# Designing a Minibinder for Phenylacetate-Coenzyme A Ligase

The target was a bacterial phenylacetate-coenzyme A ligase.

Target sequence: MFIIRGVNVFPSQIETALLSVEGTTANYNIVLYTEHGLDNVEVDVEVTEELFSDRVRSMESLQQRLTAAVESICGIRVRVKLVAPNTIQRSEGKARRVIDRRER

Starting binder: NPEELEEEGYKLILEMLPPVPTEEHRKEFYEKERKFAEELKEYEKEGEEYRINIEIDEERNEMYLRIFRRRKEEQ

Here is the predicted structure of the unmutated complex.
């Protein structure tokens, strides 16, 4: 659980949102960062080879659907970055990774 | 650079994180950029303007492709 702009966010909520959208693998990273004094979330989502070789509009549509899904479930808007296949290290024993780069 | 593009009204719409770091995969990534540029030209006919930015971080052996968009001004 982490707090972003006063909202309690659970990594399992983000995972649920990502899994509701087709075109991704089960590999992702959650990155917490500070930008202009405000806490933010970035989600790096690994996509399928088929989508990664597709048109820009297809990938933008996926990114928008992922962003909307996370906002709907978690109540916060996040930055979604699409990652090439086999870029994110496979999680051995953990399905999600939270990397906290916020300044305290 | 991204800050200059944002000052000109561009917004980041897609960021692709690095491929597997081999010379063949980098060449493949540049071919993707060329195909994207051709596709984006079709969209400019619809009133949008695009910029593609490729950044290479050789220390980390990472390559980033970013696509920015703004709406064209009408005359």
């Amino acid at each position: 659980m982490f707090i972003i702009r006063g909202v309690n966010v659970f990594p399992s909520q983000i995972e649920t949102a990502l899994l509701s959208v087709e075109g991704t693998t089960a590999n992702y990273n959650i990155v917490l960062y500070t930008e202009h004094g405000l806490d933010n979330v970035e989600v790096d989502v690994e996509v399928t080879e088929e989508l990664f070789s597709d048109r820009v509009r297809s990938m933008e549509s996926l990114q928008q659907r992922l962003t909307a899904a996370v906002e709907s479930i978690c109540g916060i808007r996040v930055r979604v970055k699409l990652v090439a296949p086999n870029t994110i290290q496979r999680s051995e024993g953990k399905a999600r990774r939270v990397i906290d780069r916020r300044e305290r | 650079n991204p800050e200059e593009l944002e000052e000109e009204g561009y917004k980041l719409i897609l960021e692709m994180l690095p491929p597997v770091p081999t010379e063949e995969h980098r060449k493949e990534f540049y071919e993707k950029e060329r195909k994207f540029a051709e596709e984006l030209k079709e969209y400019e006919k619809e009133g949008e303007e695009y910029r593609i930015n490729i950044e290479i971080d050789e220390e980390r052996n990472e390559m980033y492709l970013r696509i920015f968009r703004r709406r064209k001004e009408e005359q």

All structures and effects described here were predicted by computer, not measured.

## The first strand and its surroundings

Step 1 changed binder proline 2 to glutamate, in the first helix, and leucine 17 to methionine, in the first strand. For this binder, the pair was predicted to help binding. Unlike the proline, Glu2 engaged the target, forming a salt bridge with its Arg79. Met17 kept the leucine's contact with target Lys81, reached Val83, and made backbone hydrogen bonds with Leu82 and Ala84, as paired β-strands do. Either substitution could have been responsible. The variant became the template, the best design so far and the basis for further changes.

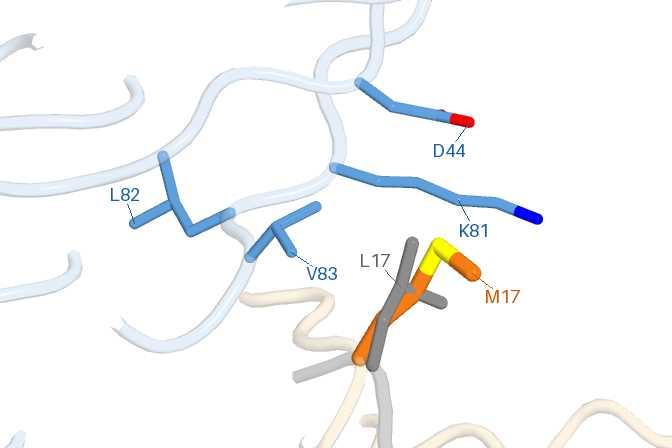
Leucine 17 to methionine (old side chain gray, new orange), with target Asp44, Lys81, Leu82 and Val83 in blue. Each close-up shows one of several predicted models, with close polar atoms joined by dashes; the text follows the consensus of the predictions, so the two can differ.

Step 2 changed the neighboring methionine 16 to leucine. Carrying it, the design was expected to bind about as well as the template, which was retained. Methionine had rested against target Phe52 and Met59, whereas leucine met Phe52 and Leu82, apparently an even trade of hydrophobic contacts.

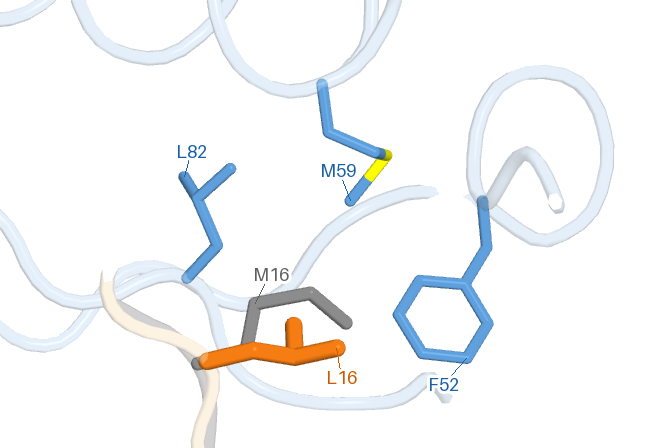
Methionine 16 to leucine, beside target Phe52, Met59 and Leu82.

Step 3 combined leucine 14 to lysine and glutamate 15 to aspartate in the first strand, glutamate 46 to glutamine in the second helix, and arginine 69 to histidine in the third strand. Relative to the template, predicted binding was severely impaired, and the variant was discarded. Binder Leu14 had lain against target Met59. Salt bridges had joined binder Glu15 to target Arg79 and Lys81, Glu46 to target Arg57, and Arg69 to target Glu60. The variant could not be placed reliably on the target. Putting a charge on a hydrophobic patch while disturbing ion pairs was a plausible cause, but no substitution could be singled out.

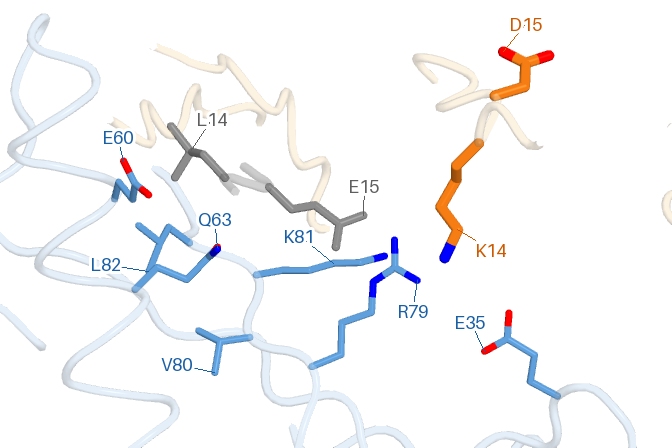
Glutamate 15 to aspartate and leucine 14 to lysine, overlaid on the earlier design's pose, near target Gln63, Arg79, Lys81 and Leu82.

## The second helix and third strand

Step 4 changed glutamate 28 to arginine in the second helix. For this binder, the substitution was modelled as neutral and was not kept. Neither side chain touched the target consistently, which may explain why reversing the charge mattered little here.

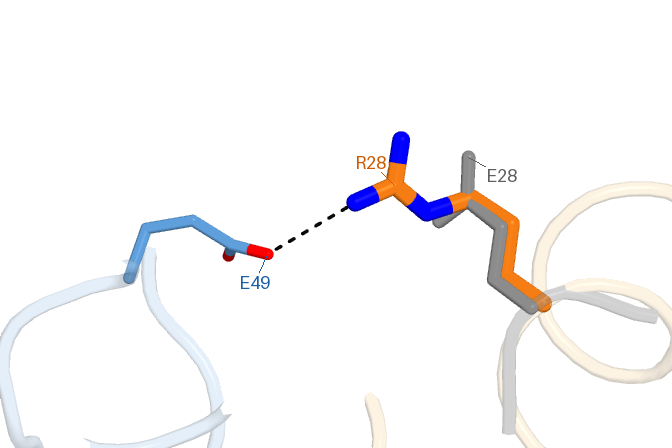
Glutamate 28 to arginine, with target Glu49.

Step 5 changed tyrosine 43 to aspartate, farther along that helix. The result was predicted to be much the same binder as the template, so tyrosine stayed. It had leaned on and hydrogen-bonded to target Arg57, while the shorter aspartate found no lasting partner. The interaction therefore seemed dispensable.

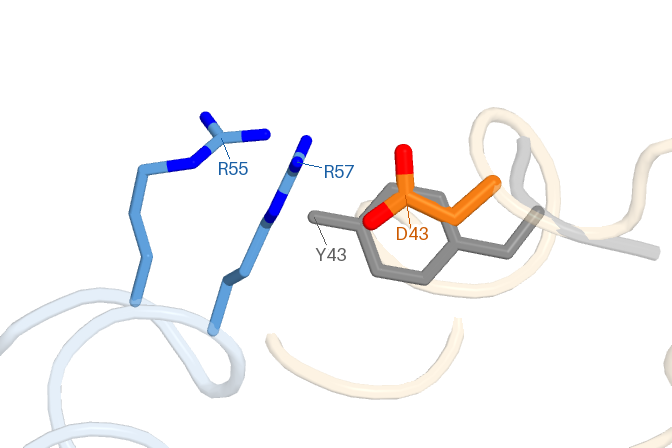
Tyrosine 43 to aspartate, near target Arg55 and Arg57.

Step 6 changed glutamate 46 to leucine in the same helix. Computed binding was essentially unchanged from the template, which stood. Leucine gave up the salt bridge to target Arg57 and made no replacement contact. Exposed ion pairs often contribute little, because water solvates the separated charges well.

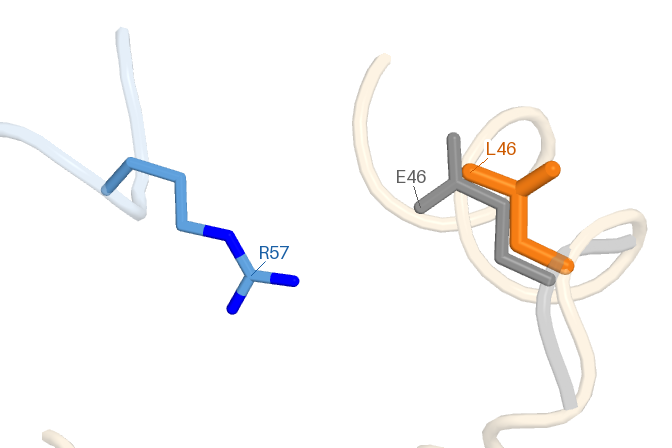
Glutamate 46 to leucine, with target Arg57.

Step 7 changed tyrosine 64 to histidine in the third strand. This was predicted to help binding, and it entered the template. Both rings lay against target Lys81, but histidine also hydrogen-bonded to it, a suitable role for an unprotonated ring nitrogen. That bond may have supplied the gain, although elsewhere binder Pro18 gained contact with target Phe52 and binder Glu15 lost its salt bridge to target Lys81.

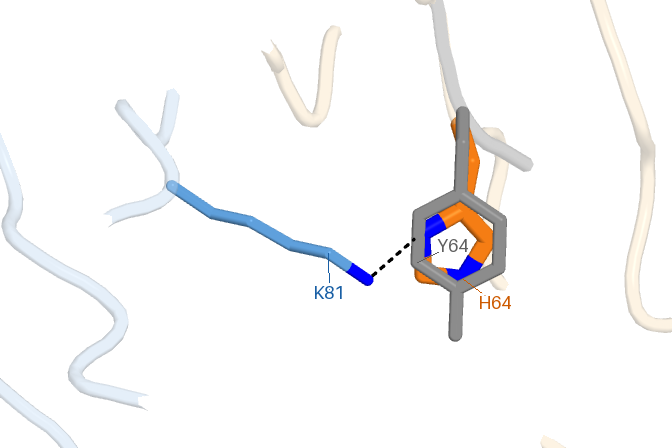
Tyrosine 64 to histidine, beside target Lys81.

Step 8 repeated glutamate 28 to arginine on the new template. Carrying it, the binder was expected to be neither stronger nor weaker, and glutamate remained. Again neither residue held on to the target. Binder His64 stopped packing against target Lys81, at no evident cost.

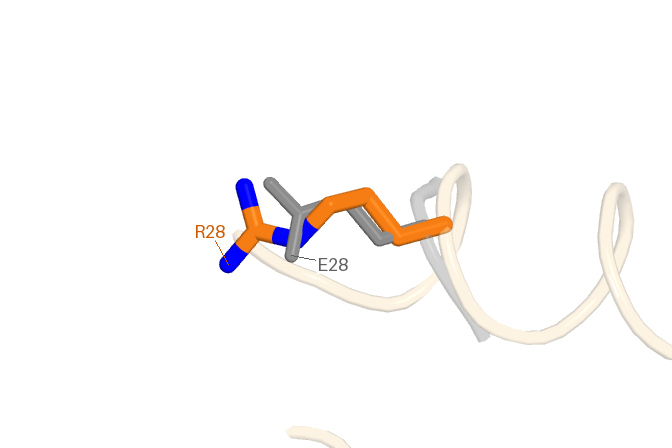
Glutamate 28 to arginine, with no target residue near enough to draw.

## The loop and the hydrophobic face

Step 9 combined isoleucine 13 to valine and methionine 17 to leucine in the first strand, phenylalanine 36 to tyrosine in the second helix, and arginine 60 to glutamate in a loop. Relative to the template, modelled binding was impaired, and the set was dropped. Val13 still touched target Glu60 but lost the backbone hydrogen bond to Gln63. The more polar Tyr36 kept target Val56 but lost Met59. Binder residue 60 let go of target Arg101, and binder His64 of target Lys81. Leu17 preserved the methionine's contacts, suggesting that the cause lay among the other substitutions.

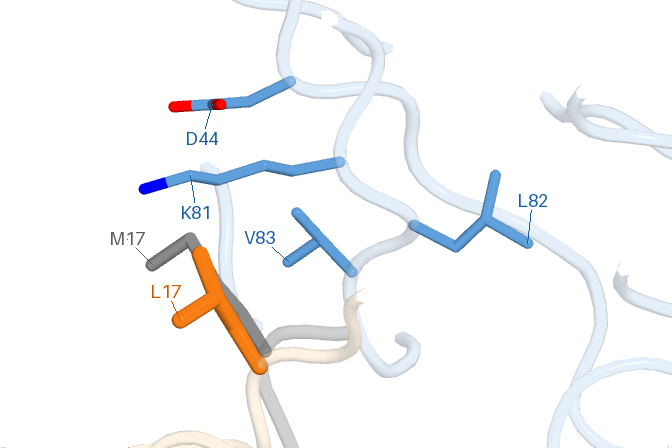
Methionine 17 to leucine, beside target Asp44, Lys81, Leu82 and Val83.

Step 10 introduced glutamate 7 to alanine in the first helix, methionine 16 to leucine in the first strand, lysine 35 to arginine in the second helix, and arginine 60 to tyrosine in the loop. Together they were predicted to help binding, and all were carried forward. Positions 7 and 35 lacked stable contacts before and after. Leu16 kept target Met59 and exchanged Phe52 for Leu82, while binder Phe29 replaced Pro18 against target Phe52. Tyr60 lay against target Arg101 without the former positive charge. Relief of repulsion was a reasonable explanation, since Leu16 alone had been neutral, but it was not tested separately.

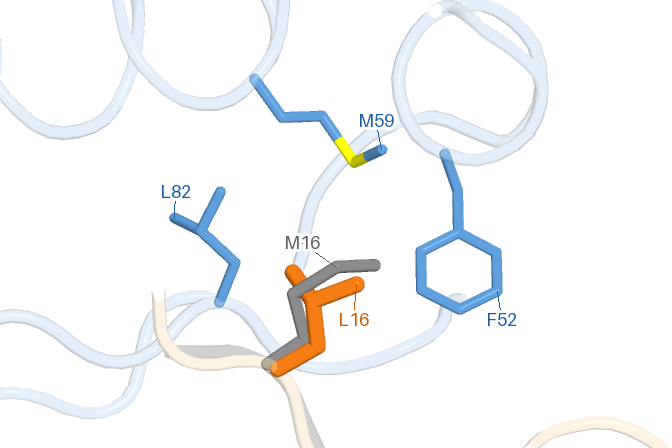
Methionine 16 to leucine, among target Phe52, Met59 and Leu82.

Step 11 changed glutamate 59 to lysine in the same loop. Carrying it, the design was computed to be a stronger binder than the template and replaced it. Neither residue made a persistent contact with the target, so the contacts left this gain unexplained.

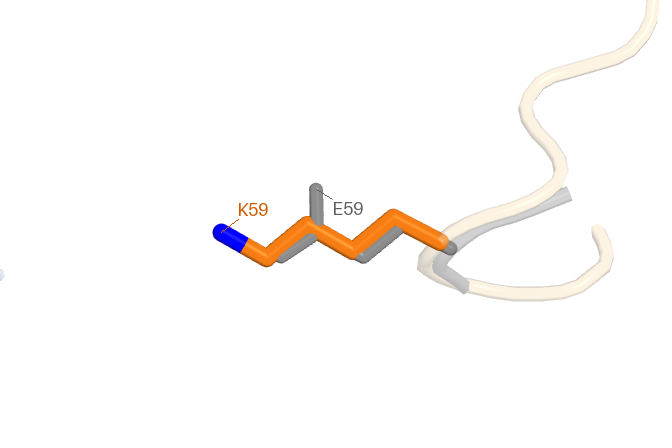
Glutamate 59 to lysine, with no target residue within drawing range.

## Around target Phe52

Step 12 again changed glutamate 28 to arginine. Against the current template, predicted binding was greatly impaired, and the substitution was rejected. Glutamate had only grazed target Phe52, and arginine had no steady partner. Elsewhere, binder Pro19 lost target Val83 and Asn86, and binder Phe29 lost target Ala84. Because the same substitution had twice been neutral, its cost apparently depended on the surrounding sequence; the local contacts did not account for it.

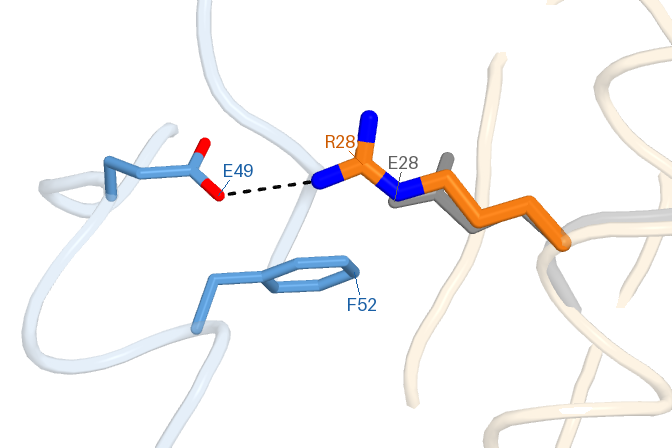
Glutamate 28 to arginine, near target Glu49 and Phe52.

Step 13 changed lysine 32 to alanine, one helical turn away. For this binder, the substitution was predicted to hinder binding, so lysine stayed. Lysine had lain against target Phe52 and hydrogen-bonded to its backbone. Alanine did neither, and binder Phe29 also lost that ring. The site seemed to suit a long aliphatic chain ending in a hydrogen-bond donor.

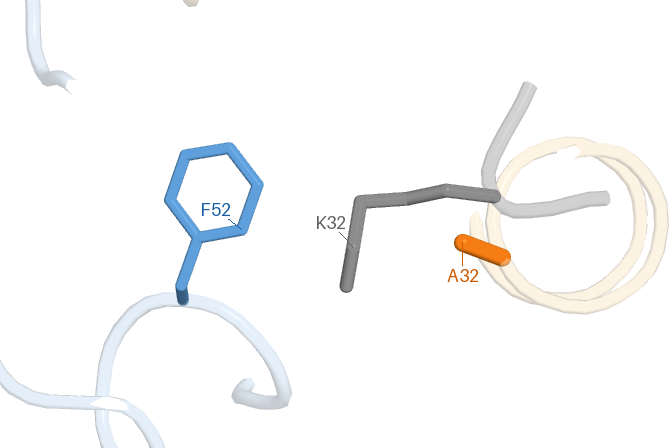
Lysine 32 to alanine, beside target Phe52.

## The end of the first strand

Step 14 changed proline 18 to valine. Carrying it, the design was expected to bind more strongly than the template, and it became the new one. Proline had merely brushed target Val83 and Ala84, whereas valine settled against Ala84. Its neighbors shifted too: binder Leu16 gained target Phe52, Met17 traded target Val83 for Asp44, and Pro19 moved from target Val83 and Ala84 to Thr87. Valine's preference for β-structure may have helped seat the strand.

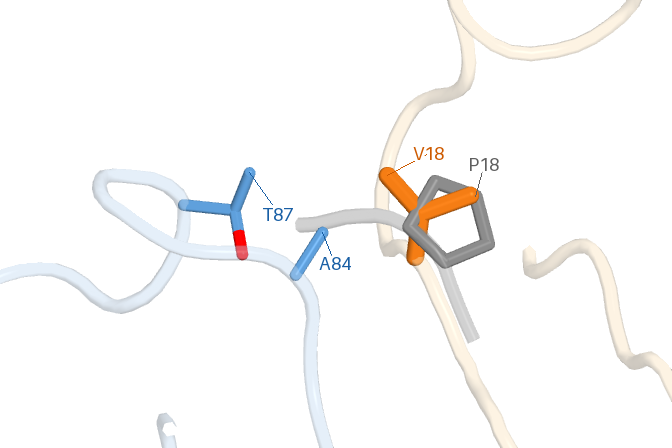
Proline 18 to valine, with target Ala84 and Thr87.

Step 15 changed the adjacent proline 19 to leucine. Modelled binding fell far below that of the template, which kept its proline. Both residues touched target Thr87, so that contact did not explain the drop. Contacts along the strand were rearranged, with binder Leu14 losing target Val56 and Met17 losing target Asp44. The rigid proline may have held the strand's end in position.

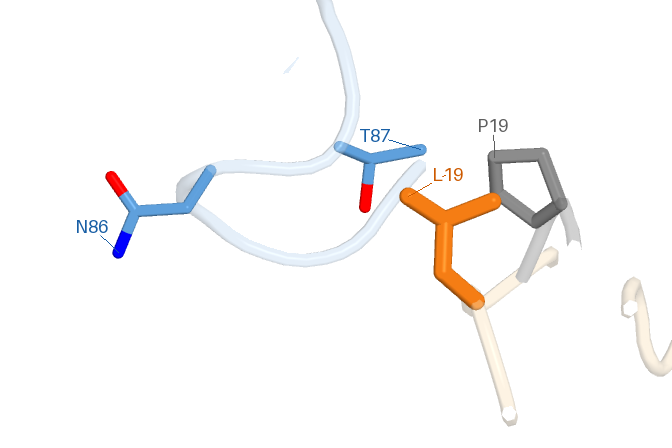
Proline 19 to leucine, with the old binder overlaid on the new pose, near target Asn86 and Thr87.

## The first strand and second helix

Step 16 combined isoleucine 13 to phenylalanine and glutamate 15 to tryptophan in the strand with phenylalanine 29 to tyrosine and phenylalanine 36 to tyrosine in the helix. The set was predicted to hinder binding and was not adopted. Phe13 and Tyr29 retained their predecessors' contacts. Trp15 kept its backbone hydrogen bonds but could only pack against target Arg79 and Lys81, where glutamate had formed salt bridges. Tyr36 lost target Met59, as in step 9, hinting that a hydroxyl suited this hydrophobic site poorly, though neither step isolated it.

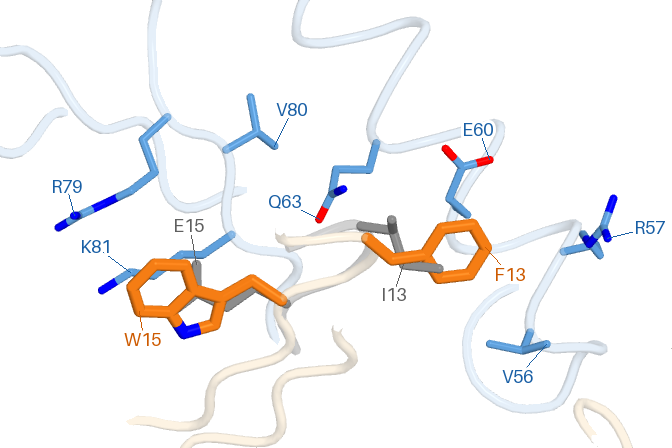
Glutamate 15 to tryptophan and isoleucine 13 to phenylalanine, near target Glu60, Gln63, Arg79 and Lys81.

Step 17 changed glutamate 39 to asparagine in the second helix. Carrying it, the design was computed to be a far weaker binder than the template and was set aside. Glutamate had nestled against target Arg55 and Val56 and hydrogen-bonded to the backbone of Val56 and Arg57. Those residues began a helical segment, where free amide groups favor a carboxylate. The shorter, neutral asparagine only skimmed target Asp54 and Arg55, so the loss of this helix cap was the likely cause.

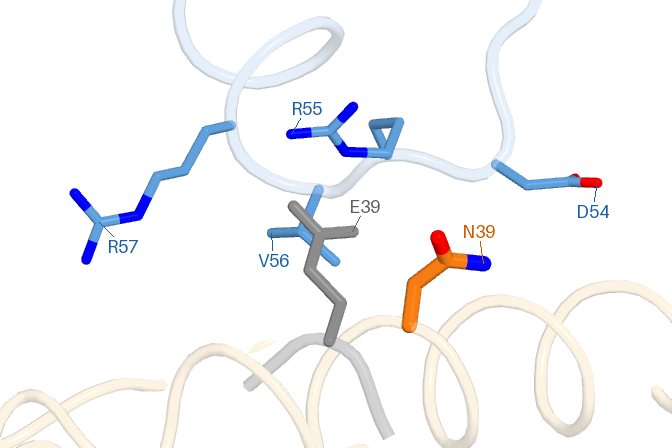
Glutamate 39 to asparagine, with target Asp54, Arg55, Val56 and Arg57.

Step 18 changed glutamate 15 to tryptophan alone. Predicted binding was about unchanged from the template, which was retained. The backbone hydrogen bonds to target Gln63 and Leu82 survived, and packing against target Arg79 and Lys81 perhaps offset the lost salt bridges. The decline in step 16 therefore probably involved the other substitutions.

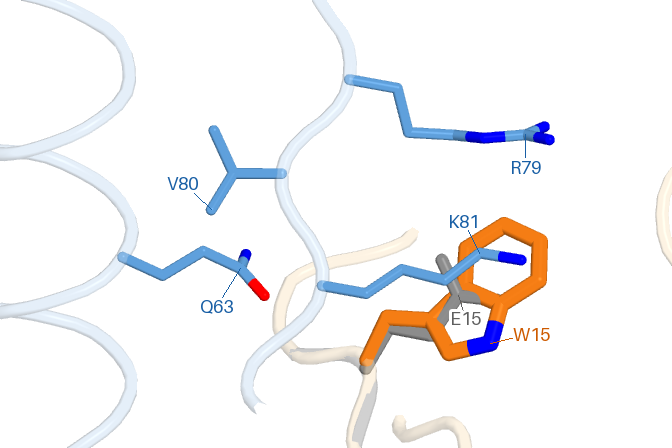
Glutamate 15 to tryptophan, beside target Gln63, Arg79, Val80 and Lys81.

## The whole interface

The best design came from step 14 and was predicted to bind far better than the starting binder. It had acquired Glu2, Ala7, Leu16, Met17, Val18, Arg35, Lys59, Tyr60 and His64.

Final binder: NEEELEAEGYKLILELMVPVPTEEHRKEFYEKERRFAEELKEYEKEGEEYRINIEIDEKYNEMHLRIFRRRKEEQ

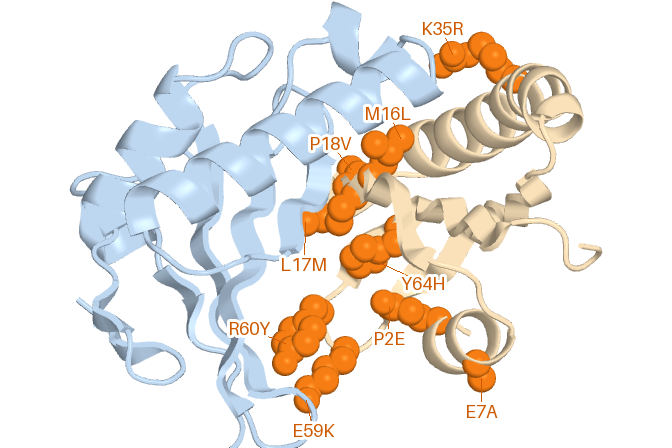
The final complex, with the target pale blue, the binder pale orange, and side chains that differ from the start as orange spheres.

The predictions favored a binder strand whose backbone, at positions 15 and 17, paired with target Leu82 and Ala84, followed by valine at 18 and proline at 19. Hydrophobic binder residues at 14, 16, 29 and 36 covered target Phe52, Val56 and Met59. On the second helix, the models preferred side chains able to reach the target's backbone, namely lysine at 32 and especially glutamate at 39. They also favored histidine at 64 beside target Lys81 and, less certainly, a neutral aromatic at 60 beside target Arg101.

Binder positions 15, 43 and 46 each tolerated losing polar side-chain contacts. The predictions argued against shortening residue 32 or 39, against leucine at 19 and, in the later template, against arginine at 28. Lysine at 14 and tyrosine at 36 also looked unfavorable, although each appeared only alongside other substitutions.